Interviewer: The binder covers a helical surface of an Arc family DNA-binding protein from Pseudomonas, where hydrophobic side chains lie among charged ones.

The target sequence is: MNDRHAISPYPVRMPHELREQLEESARKGSRSLHAEIISRLTDSFTPRTLDDFTLAKAAELDRDIARLSIEGSRYSKAMESLLKRARAAADAVEEEKINREMFELAEAFGKLEREKFQKMMQREMLDN

The starting design, a 69-residue minibinder, is: DNKAIIALKKKIKSLEKDLDFIDEFLKKIAAGKSSAEQAEQALKALKKVENEQLAFVKKMLAEAEKKAR

This is the structural model for those sequences.
């Protein structure tokens, strides 16, 4: 891409106080008002400090843990349903089918719970 | 922080419920069949990770309760 062409302006109304703060900041940094605004907006899309990076990581882990908890609730309900069928099973054919279903459920739930535990430990380490 | 304590207590209750389901199924499972053995091994592995999570969450709860005093 050729960046030599000027980008057309986009007019933005600013509260008076905000404009004064930006003008003062620009003056202290020996920058134009334009450069100050672009710099601040550009920085807002990129973490600039370790604290910002840590906050982003924590939010990602929190979302993942919440998602895995919702999925885990579905596995817990499925396990309860299988247990009800096991209580009512009258023959070995039904028992064998229930055992196969429980194996698949416990395998998937176990993998999910291990992933969740790893993320929980990582999340706790960020608070220390 | 009461909100954090409530959330941790809910996680503990959920894990305890899962462990009760696992323990009940393990008592019912017939020994000696391949499908039963596979289910037993998978449930024991699940039980292990659930117990690890339970211990971890109980530690977090104790720390949260200490800070709230």
């Amino acid at each position: 891409m050729n960046d030599r062409h000027a980008i057309s302006p986009y007019p933005v109304r600013m509260p008076h106080e905000l404009r004064e703060q930006l003008e003062e900041s620009a003056r202290k940094g020996s920058r134009s008002l334009h450069a100050e605004i672009i710099s601040r907006l550009t920085d807002s899309f990129t973490p600039r400090t370790l604290d910002d990076f840590t906050l982003a990581k924590a939010a990602e882990l929190d979302r993942d843990i919440a998602r895995l908890s919702i999925e885990g609730s579905r596995y817990s309900k499925a396990m309860e349903s299988l247990l009800k069928r096991a209580r009512a099973a009258a023959d070995a054919v039904e028992e064998e089918k229930i055992n196969r279903e429980m194996f698949e459920l416990a395998e998937a739930f176990g993998k999910l719970e291990r992933e969740k535990f790893q993320k929980m430990m990582q999340r706790e380490m960020l608070d220390n | 922080d009461n909100k954090a304590i409530i959330a941790l207590k809910k996680k503990i209750k959920s894990l305890e419920k899962d462990l009760d389901f696992i323990d009940e199924f393990l008592k019912k499972i017939a020994a000696g069949k391949s499908s039963a053995e596979q289910a037993e091994q998978a449930l024991k592995a699940l039980k292990k990770v659930e117990n690890e999570q339970l211990a971890f969450v109980k530690k977090m709860l104790a720390e949260a309760e200490k800070k709230a005093r």

How should we read the trials?

Designer: Every structure and every change in binding here comes from computation, with nothing measured. Each trial is compared with the baseline, the best design up to that point. Mutations are always in the binder, and every residue numbered above 69 belongs to the target.

Interviewer: Binder Glu24, in the first helix, lies against target Leu83 and forms a salt bridge with Arg87. Suppose I claim Glu24Gln binds better than the baseline. Do you agree?

Designer: I disagree; it is predicted to bind far worse. Glutamine still meets Leu83 and hydrogen-bonds to Arg87, but the salt bridge is gone. Since the shape hardly changes, the negative charge probably matters.

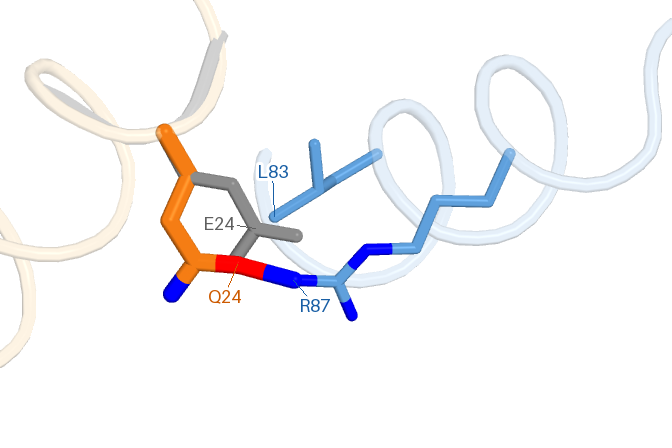
Glu24Gln with target Leu83 and Arg87, with the old side chain gray, the new one orange and target residues blue. Throughout, dashed lines are the polar contacts of just the one model drawn; the description keeps to bonds found in a majority of the models.

Interviewer: Does Glu24Ile enhance binding when paired with Ala36Glu, at a loop position that grazes target Asn99?

Designer: No, predicted binding falls sharply, and the binder has no reliable placement. Losing the Arg87 salt bridge again is a plausible cause, though Ala36Glu may contribute.

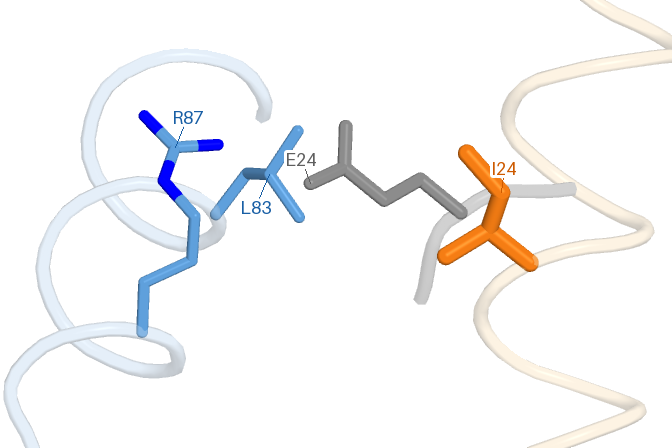
Glu24Ile with target Leu83 and Arg87.

Interviewer: Val49, in the second helix, rests against target Glu113 and Arg114. Would Val49Ile be worth keeping?

Designer: No, predicted binding declines steeply. Isoleucine keeps both neighbours and adds Gly110, while elsewhere Phe21 leaves Leu83 and the loop's contacts shift. These changes don't clearly explain so large a loss.

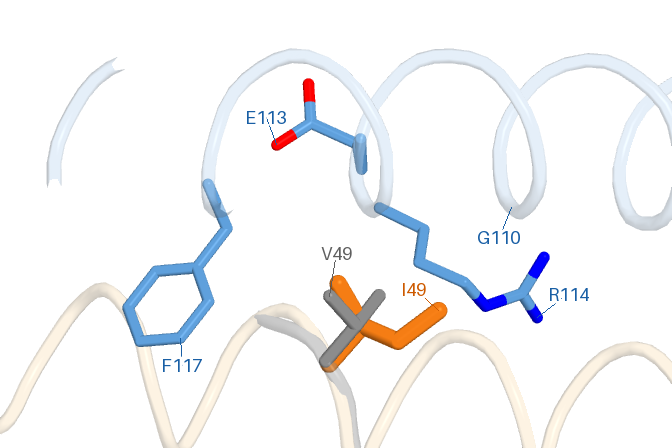
Val49Ile with target Gly110, Glu113, Arg114 and Phe117.

Interviewer: Gln38, early in the second helix, lies against target Phe103. What do you expect from Gln38Tyr?

Designer: Binding is likely much impaired. The model cannot settle the binder in place, so there are no new contacts to trust. A bulky, rigid ring may fit poorly beside Phe103.

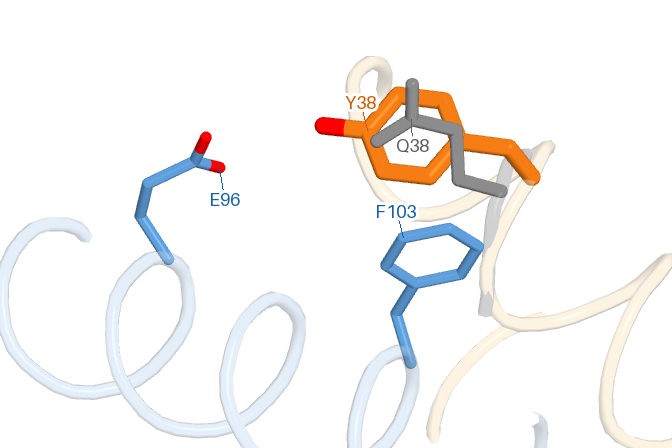
Gln38Tyr laid onto the earlier design's pose, with target Glu96 and Phe103.

Interviewer: Leu15, in the first helix, brushes target Glu113, and Leu43, in the second, sits against Met102 and Ala106. How would you characterise Leu15Thr with Leu43Arg?

Designer: Strongly unfavourable in the prediction, with no dependable pose. Arginine would bring charge to a hydrophobic patch, and threonine suits a helix less well than leucine. Either could be responsible.

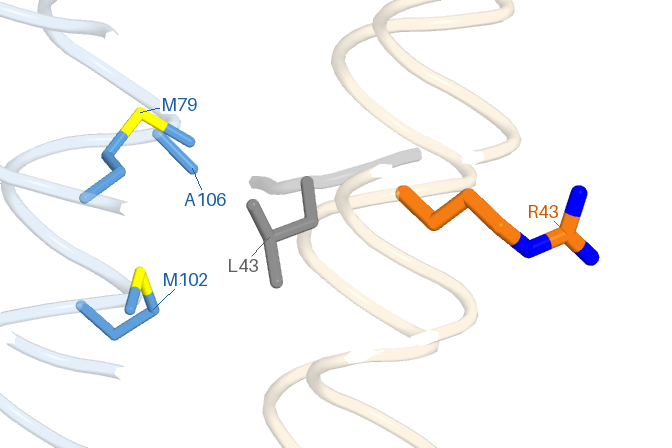
Leu43Arg with target Met79, Met102 and Ala106.

Interviewer: Loop residue Ser35 hydrogen-bonds to target Glu96, and Ala42 nestles against Phe103, Ala106 and Glu107. Say Ser35Val with Ala42Leu beats the baseline. Agree or disagree?

Designer: Disagree; computed binding is far worse, and the placement is uncertain. Valine cannot make serine's hydrogen bond, and leucine may crowd a spot where the helices approach closely.

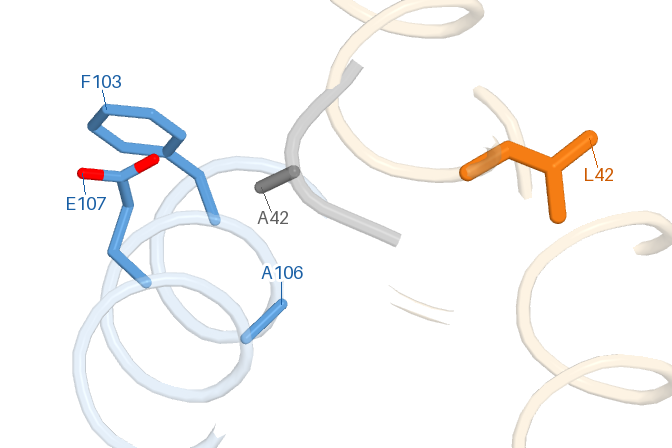
Ala42Leu laid onto the earlier design's pose, with target Phe103, Ala106 and Glu107.

Interviewer: Along the second helix, Leu46 touches target Phe109 and Glu113, while Phe56 covers Phe117, Met120, Met121 and Glu124. Do Leu46Val and Phe56Leu together enhance binding?

Designer: No, they greatly reduce predicted binding and leave the pose unresolved. Both side chains shrink, so I suspect lost hydrophobic contact, without knowing which matters more.

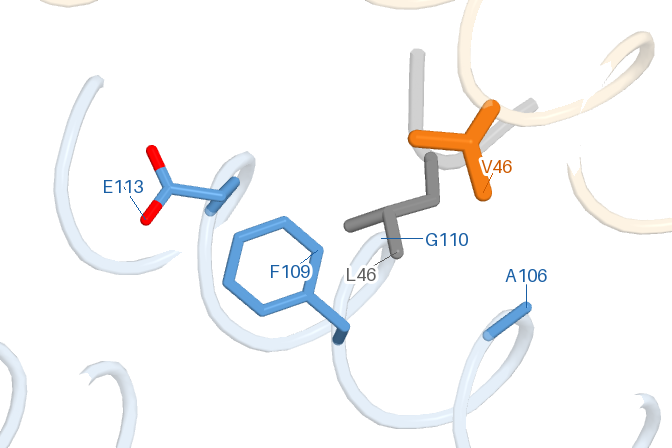
Leu46Val with target Ala106, Phe109, Gly110 and Glu113.

Interviewer: Phe25, in the first helix, sits among target Leu83, Ala86, Ile98 and Met102. Is Phe25Arg worth adopting?

Designer: No, modelled binding declines severely, and no trustworthy pose emerges. This pocket is hydrophobic, so trading a ring for a charged side chain is probably costly.

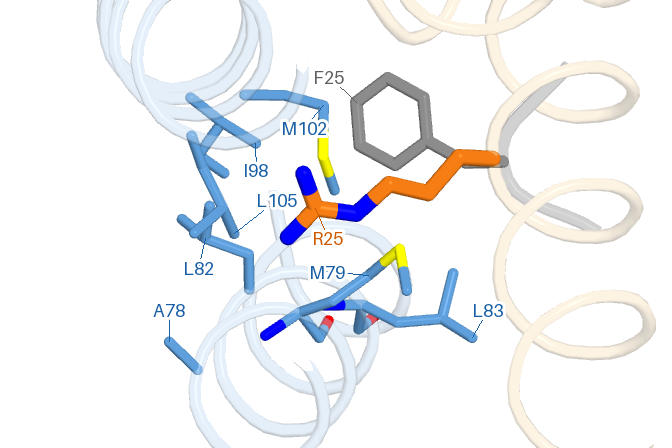
Phe25Arg laid onto the earlier design's pose, with target Ala78, Met79, Leu82, Leu83, Ile98, Met102 and Leu105.

Interviewer: What is the expected outcome of Phe25Tyr in that pocket, together with Lys33Gly in the loop, where lysine skims target Ala92 and Glu96?

Designer: Likely improved, and this becomes the baseline. Tyrosine keeps the ring's contacts and adds a hydrogen bond to Asn99, while Gly33 makes no lasting contact. The hydroxyl is an appealing explanation, but glycine could also help the loop turn.

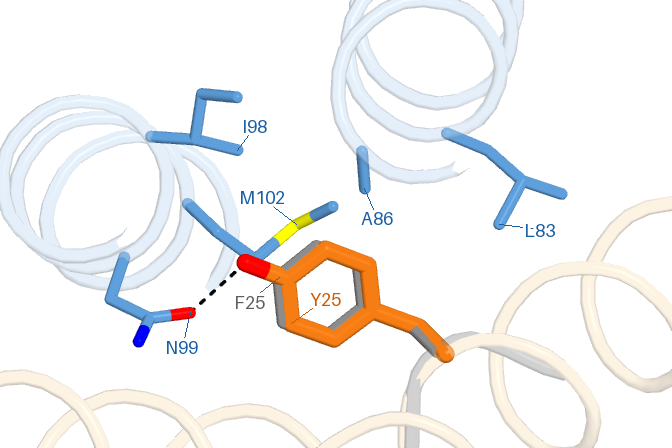
Phe25Tyr with target Leu83, Ala86, Ile98, Asn99 and Met102.

Interviewer: Lys17, in the first helix, now only grazes target Glu80, and Leu46 still meets Phe109 and Glu113. What is the effect of Lys17Met with Leu46Met?

Designer: Unfavourable: predicted binding suffers. Met17 just brushes Ser76, and Met46 reaches Met79, Phe109 and Gly110. Gln53 also loses its hydrogen bond to the Glu113 backbone. The longer Met46 may disturb the fit, or the charge of Lys17 may be missed.

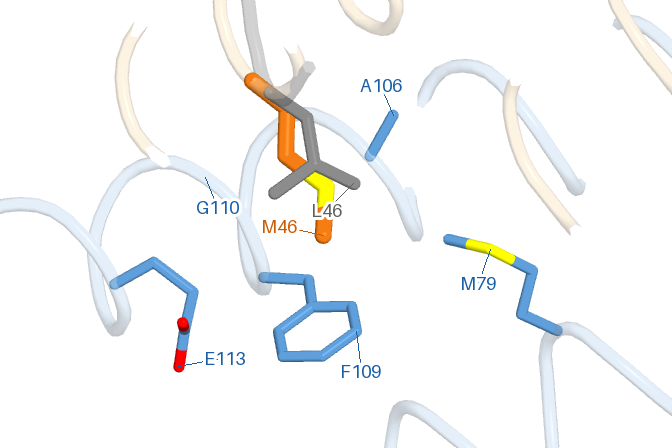
Leu46Met with target Met79, Ala106, Phe109, Gly110 and Glu113.

Interviewer: Leu43 still touches target Met102 and Ala106, and Val49 touches Glu113 and Arg114. I claim Leu43Ile with Val49Glu is the better binder. Agreed?

Designer: No, it is predicted to bind worse. Ile43 keeps the same partners and Glu49 forms a salt bridge with Arg114, but Tyr25 loses Ala86 and Ile98. The new bridge may not make up for a poorer fit in that pocket.

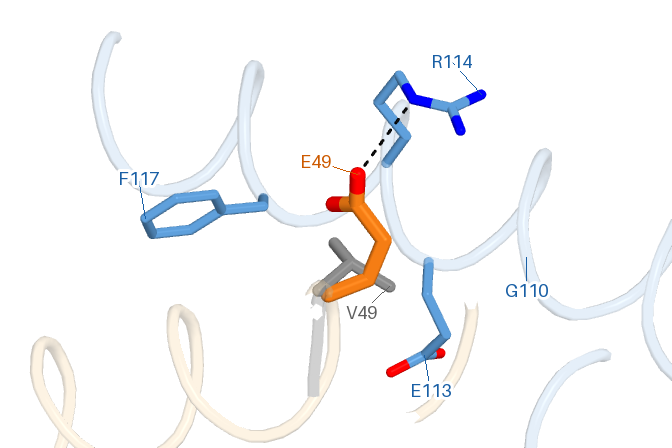
Val49Glu with target Gly110, Glu113, Arg114 and Phe117.

Interviewer: Lys28, in the first helix, lies against target Arg87, and Ala36 still grazes Asn99. Does Lys28Asp with Ala36Leu enhance binding?

Designer: No, predicted binding is essentially unaltered, so the baseline stays. Asp28 forms a salt bridge with Arg87 and Leu36 settles against Asn99, but Phe21 leaves Leu83 and Ser35 leaves Asn99. The gains and losses may cancel.

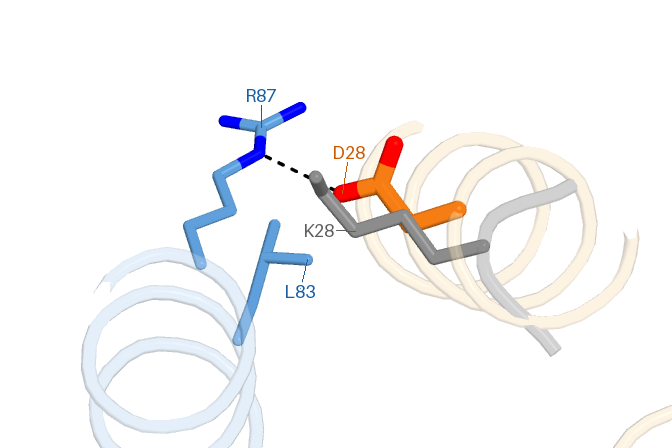
Lys28Asp with target Leu83 and Arg87.

Interviewer: Asp18, in the first helix, hydrogen-bonds to target Ser76, touches Met79 and Phe109, and sits near the like-charged Glu113. Would Asp18Asn be worth keeping alongside Val49Ile, at the position next to Glu113 and Arg114?

Designer: Yes, predicted binding improves, and both carry forward. Asn18 keeps Ser76 and Phe109 without the repulsion from Glu113, and Ile49 now extends to Phe117. Val49Ile alone did badly in the starting design, so charge relief is a tempting explanation, but the background has changed and neither mutation is isolated here.

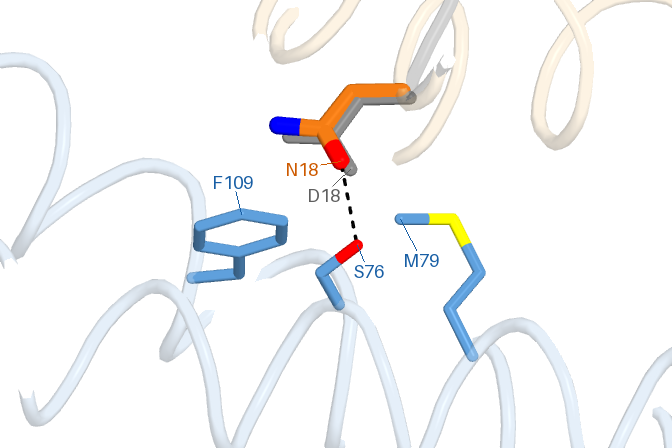
Asp18Asn with target Ser76, Met79 and Phe109.

Interviewer: With Asn18 against target Ser76 and Phe109, and Glu24 bridging to Arg87, what do you expect from Asn18Asp plus Glu24Tyr?

Designer: Binding is likely far weaker. Asp18 keeps the same partners, while Tyr24 lies against Leu83 and Arg87 without a salt bridge. That fits the earlier losses at position 24, although the restored charge at 18 may share the blame.

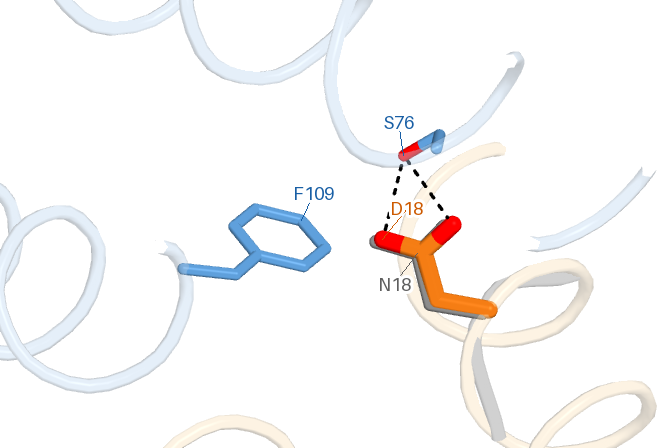
Asn18Asp with target Ser76 and Phe109.

Interviewer: Gly32, at the end of the first helix, has no persistent contact with the target. How would you characterise Gly32Ser?

Designer: Favourable: computed binding improves, giving a new baseline. Serine only brushes Glu95, but Lys28 gains a salt bridge to it and Ala36 settles against Asn99, while Ser35 loses its contacts. The benefit is probably indirect, perhaps from reshaping the helix end and loop.

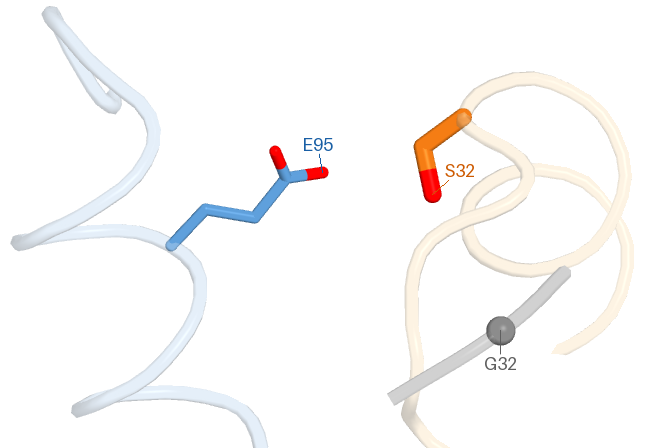
Gly32Ser with target Glu95, the old binder laid onto the new pose.

Interviewer: Lys59, late in the second helix, makes no steady contact with the target. Take the claim that Lys59Arg binds better. Agree or disagree?

Designer: Disagree; it is predicted to be about equal, and the baseline stands. Arginine keeps the charge and finds no lasting partner either, which probably explains it. A hydrogen bond appears between Ser32 and Glu95, without evident benefit.

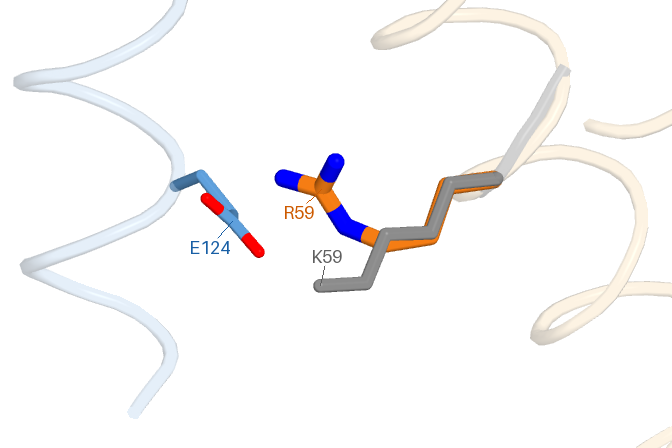
Lys59Arg with target Glu124.

Interviewer: Gln53, in the second helix, hydrogen-bonds to target Glu113 and lies against Phe117 and Met120. Does Gln53Arg enhance binding?

Designer: No, it greatly reduces predicted binding. Arginine forms a salt bridge with Glu113, but it also presses against the positive Lys116 and gives up Phe117 and Met120. Repulsion and lost packing probably outweigh the bridge.

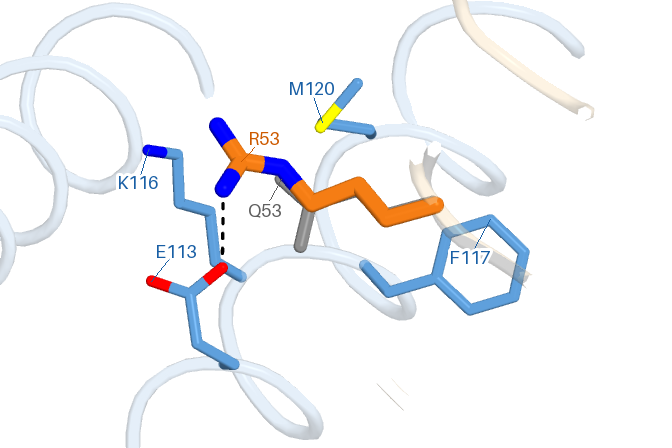
Gln53Arg with target Glu113, Lys116, Phe117 and Met120.

Interviewer: Ser35, in the loop, no longer holds on to the target. Would Ser35Arg be worth keeping?

Designer: Not especially; predicted binding barely changes, so serine stays. Arginine finds no stable partner, and only scattered contacts shift elsewhere. This position probably now faces mostly solvent.

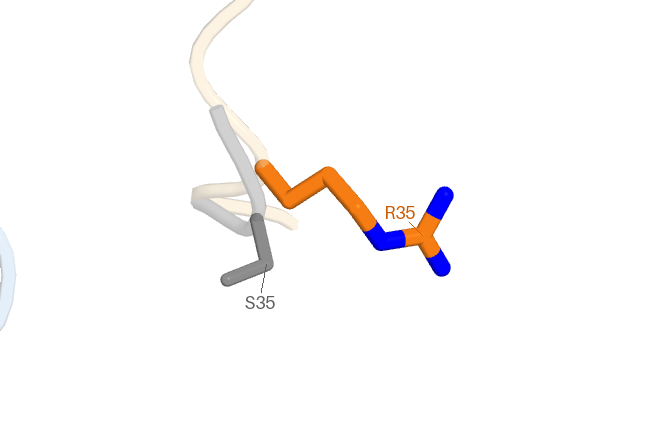
Ser35Arg, with no target residue close enough to be drawn.

Interviewer: Met60, late in the second helix, just reaches target Glu124. What is the expected outcome of Met60Gln?

Designer: Likely comparable to the baseline, so it isn't carried forward. Glutamine hydrogen-bonds to Glu124, but at the edge of the interface that bond may be little better than one to water.

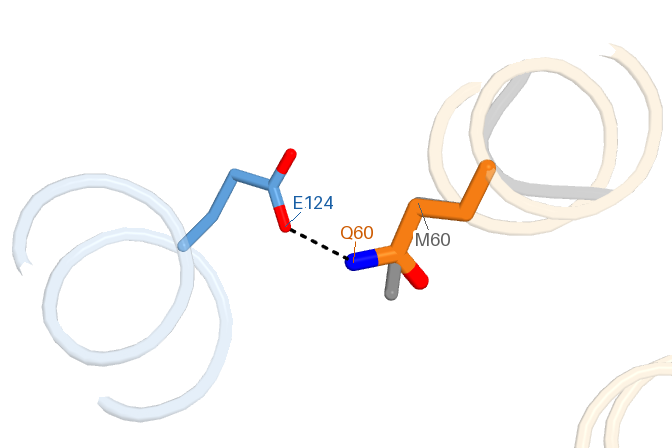
Met60Gln with target Glu124.

Interviewer: Which design comes out best overall?

Designer: The one carrying Asp18Asn, Phe25Tyr, Gly32Ser, Lys33Gly and Val49Ile. It is predicted to bind far better than the start, with a confidently modelled interface.

Its sequence is: DNKAIIALKKKIKSLEKNLDFIDEYLKKIAASGSSAEQAEQALKALKKIENEQLAFVKKMLAEAEKKAR

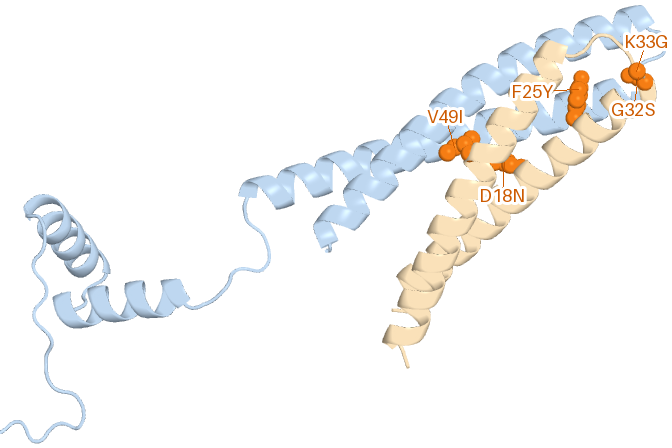
The final complex, with the target pale blue, the binder pale orange and side chains that differ from the start as orange spheres.

Interviewer: So what does this target want from a binder?

Designer: On the first helix, the predictions favour an aromatic ring at 25, in the pocket formed by target Leu83, Ala86, Ile98 and Met102, with tyrosine also reaching Asn99. They favour glutamate at 24 facing Arg87, and serine over glycine at 32. The best design also has a neutral hydrogen-bonding residue at 18, with Phe21 and Ile22 against Met79.

On the second helix, they favour glutamine at 38 beside Phe103 and at 53 between Glu113 and Phe117. They also lean toward a small residue at 42, leucines at 43 and 46, and phenylalanine at 56, though those were changed only in pairs. Isoleucine at 49 seems to depend on its context.

Avoid removing the charge at 24, putting charge into the hydrophobic patches, or placing a positive side chain beside Lys116. The tested changes at the periphery do little, and a new salt bridge is no guarantee of better predicted binding, particularly when nearby packing is lost.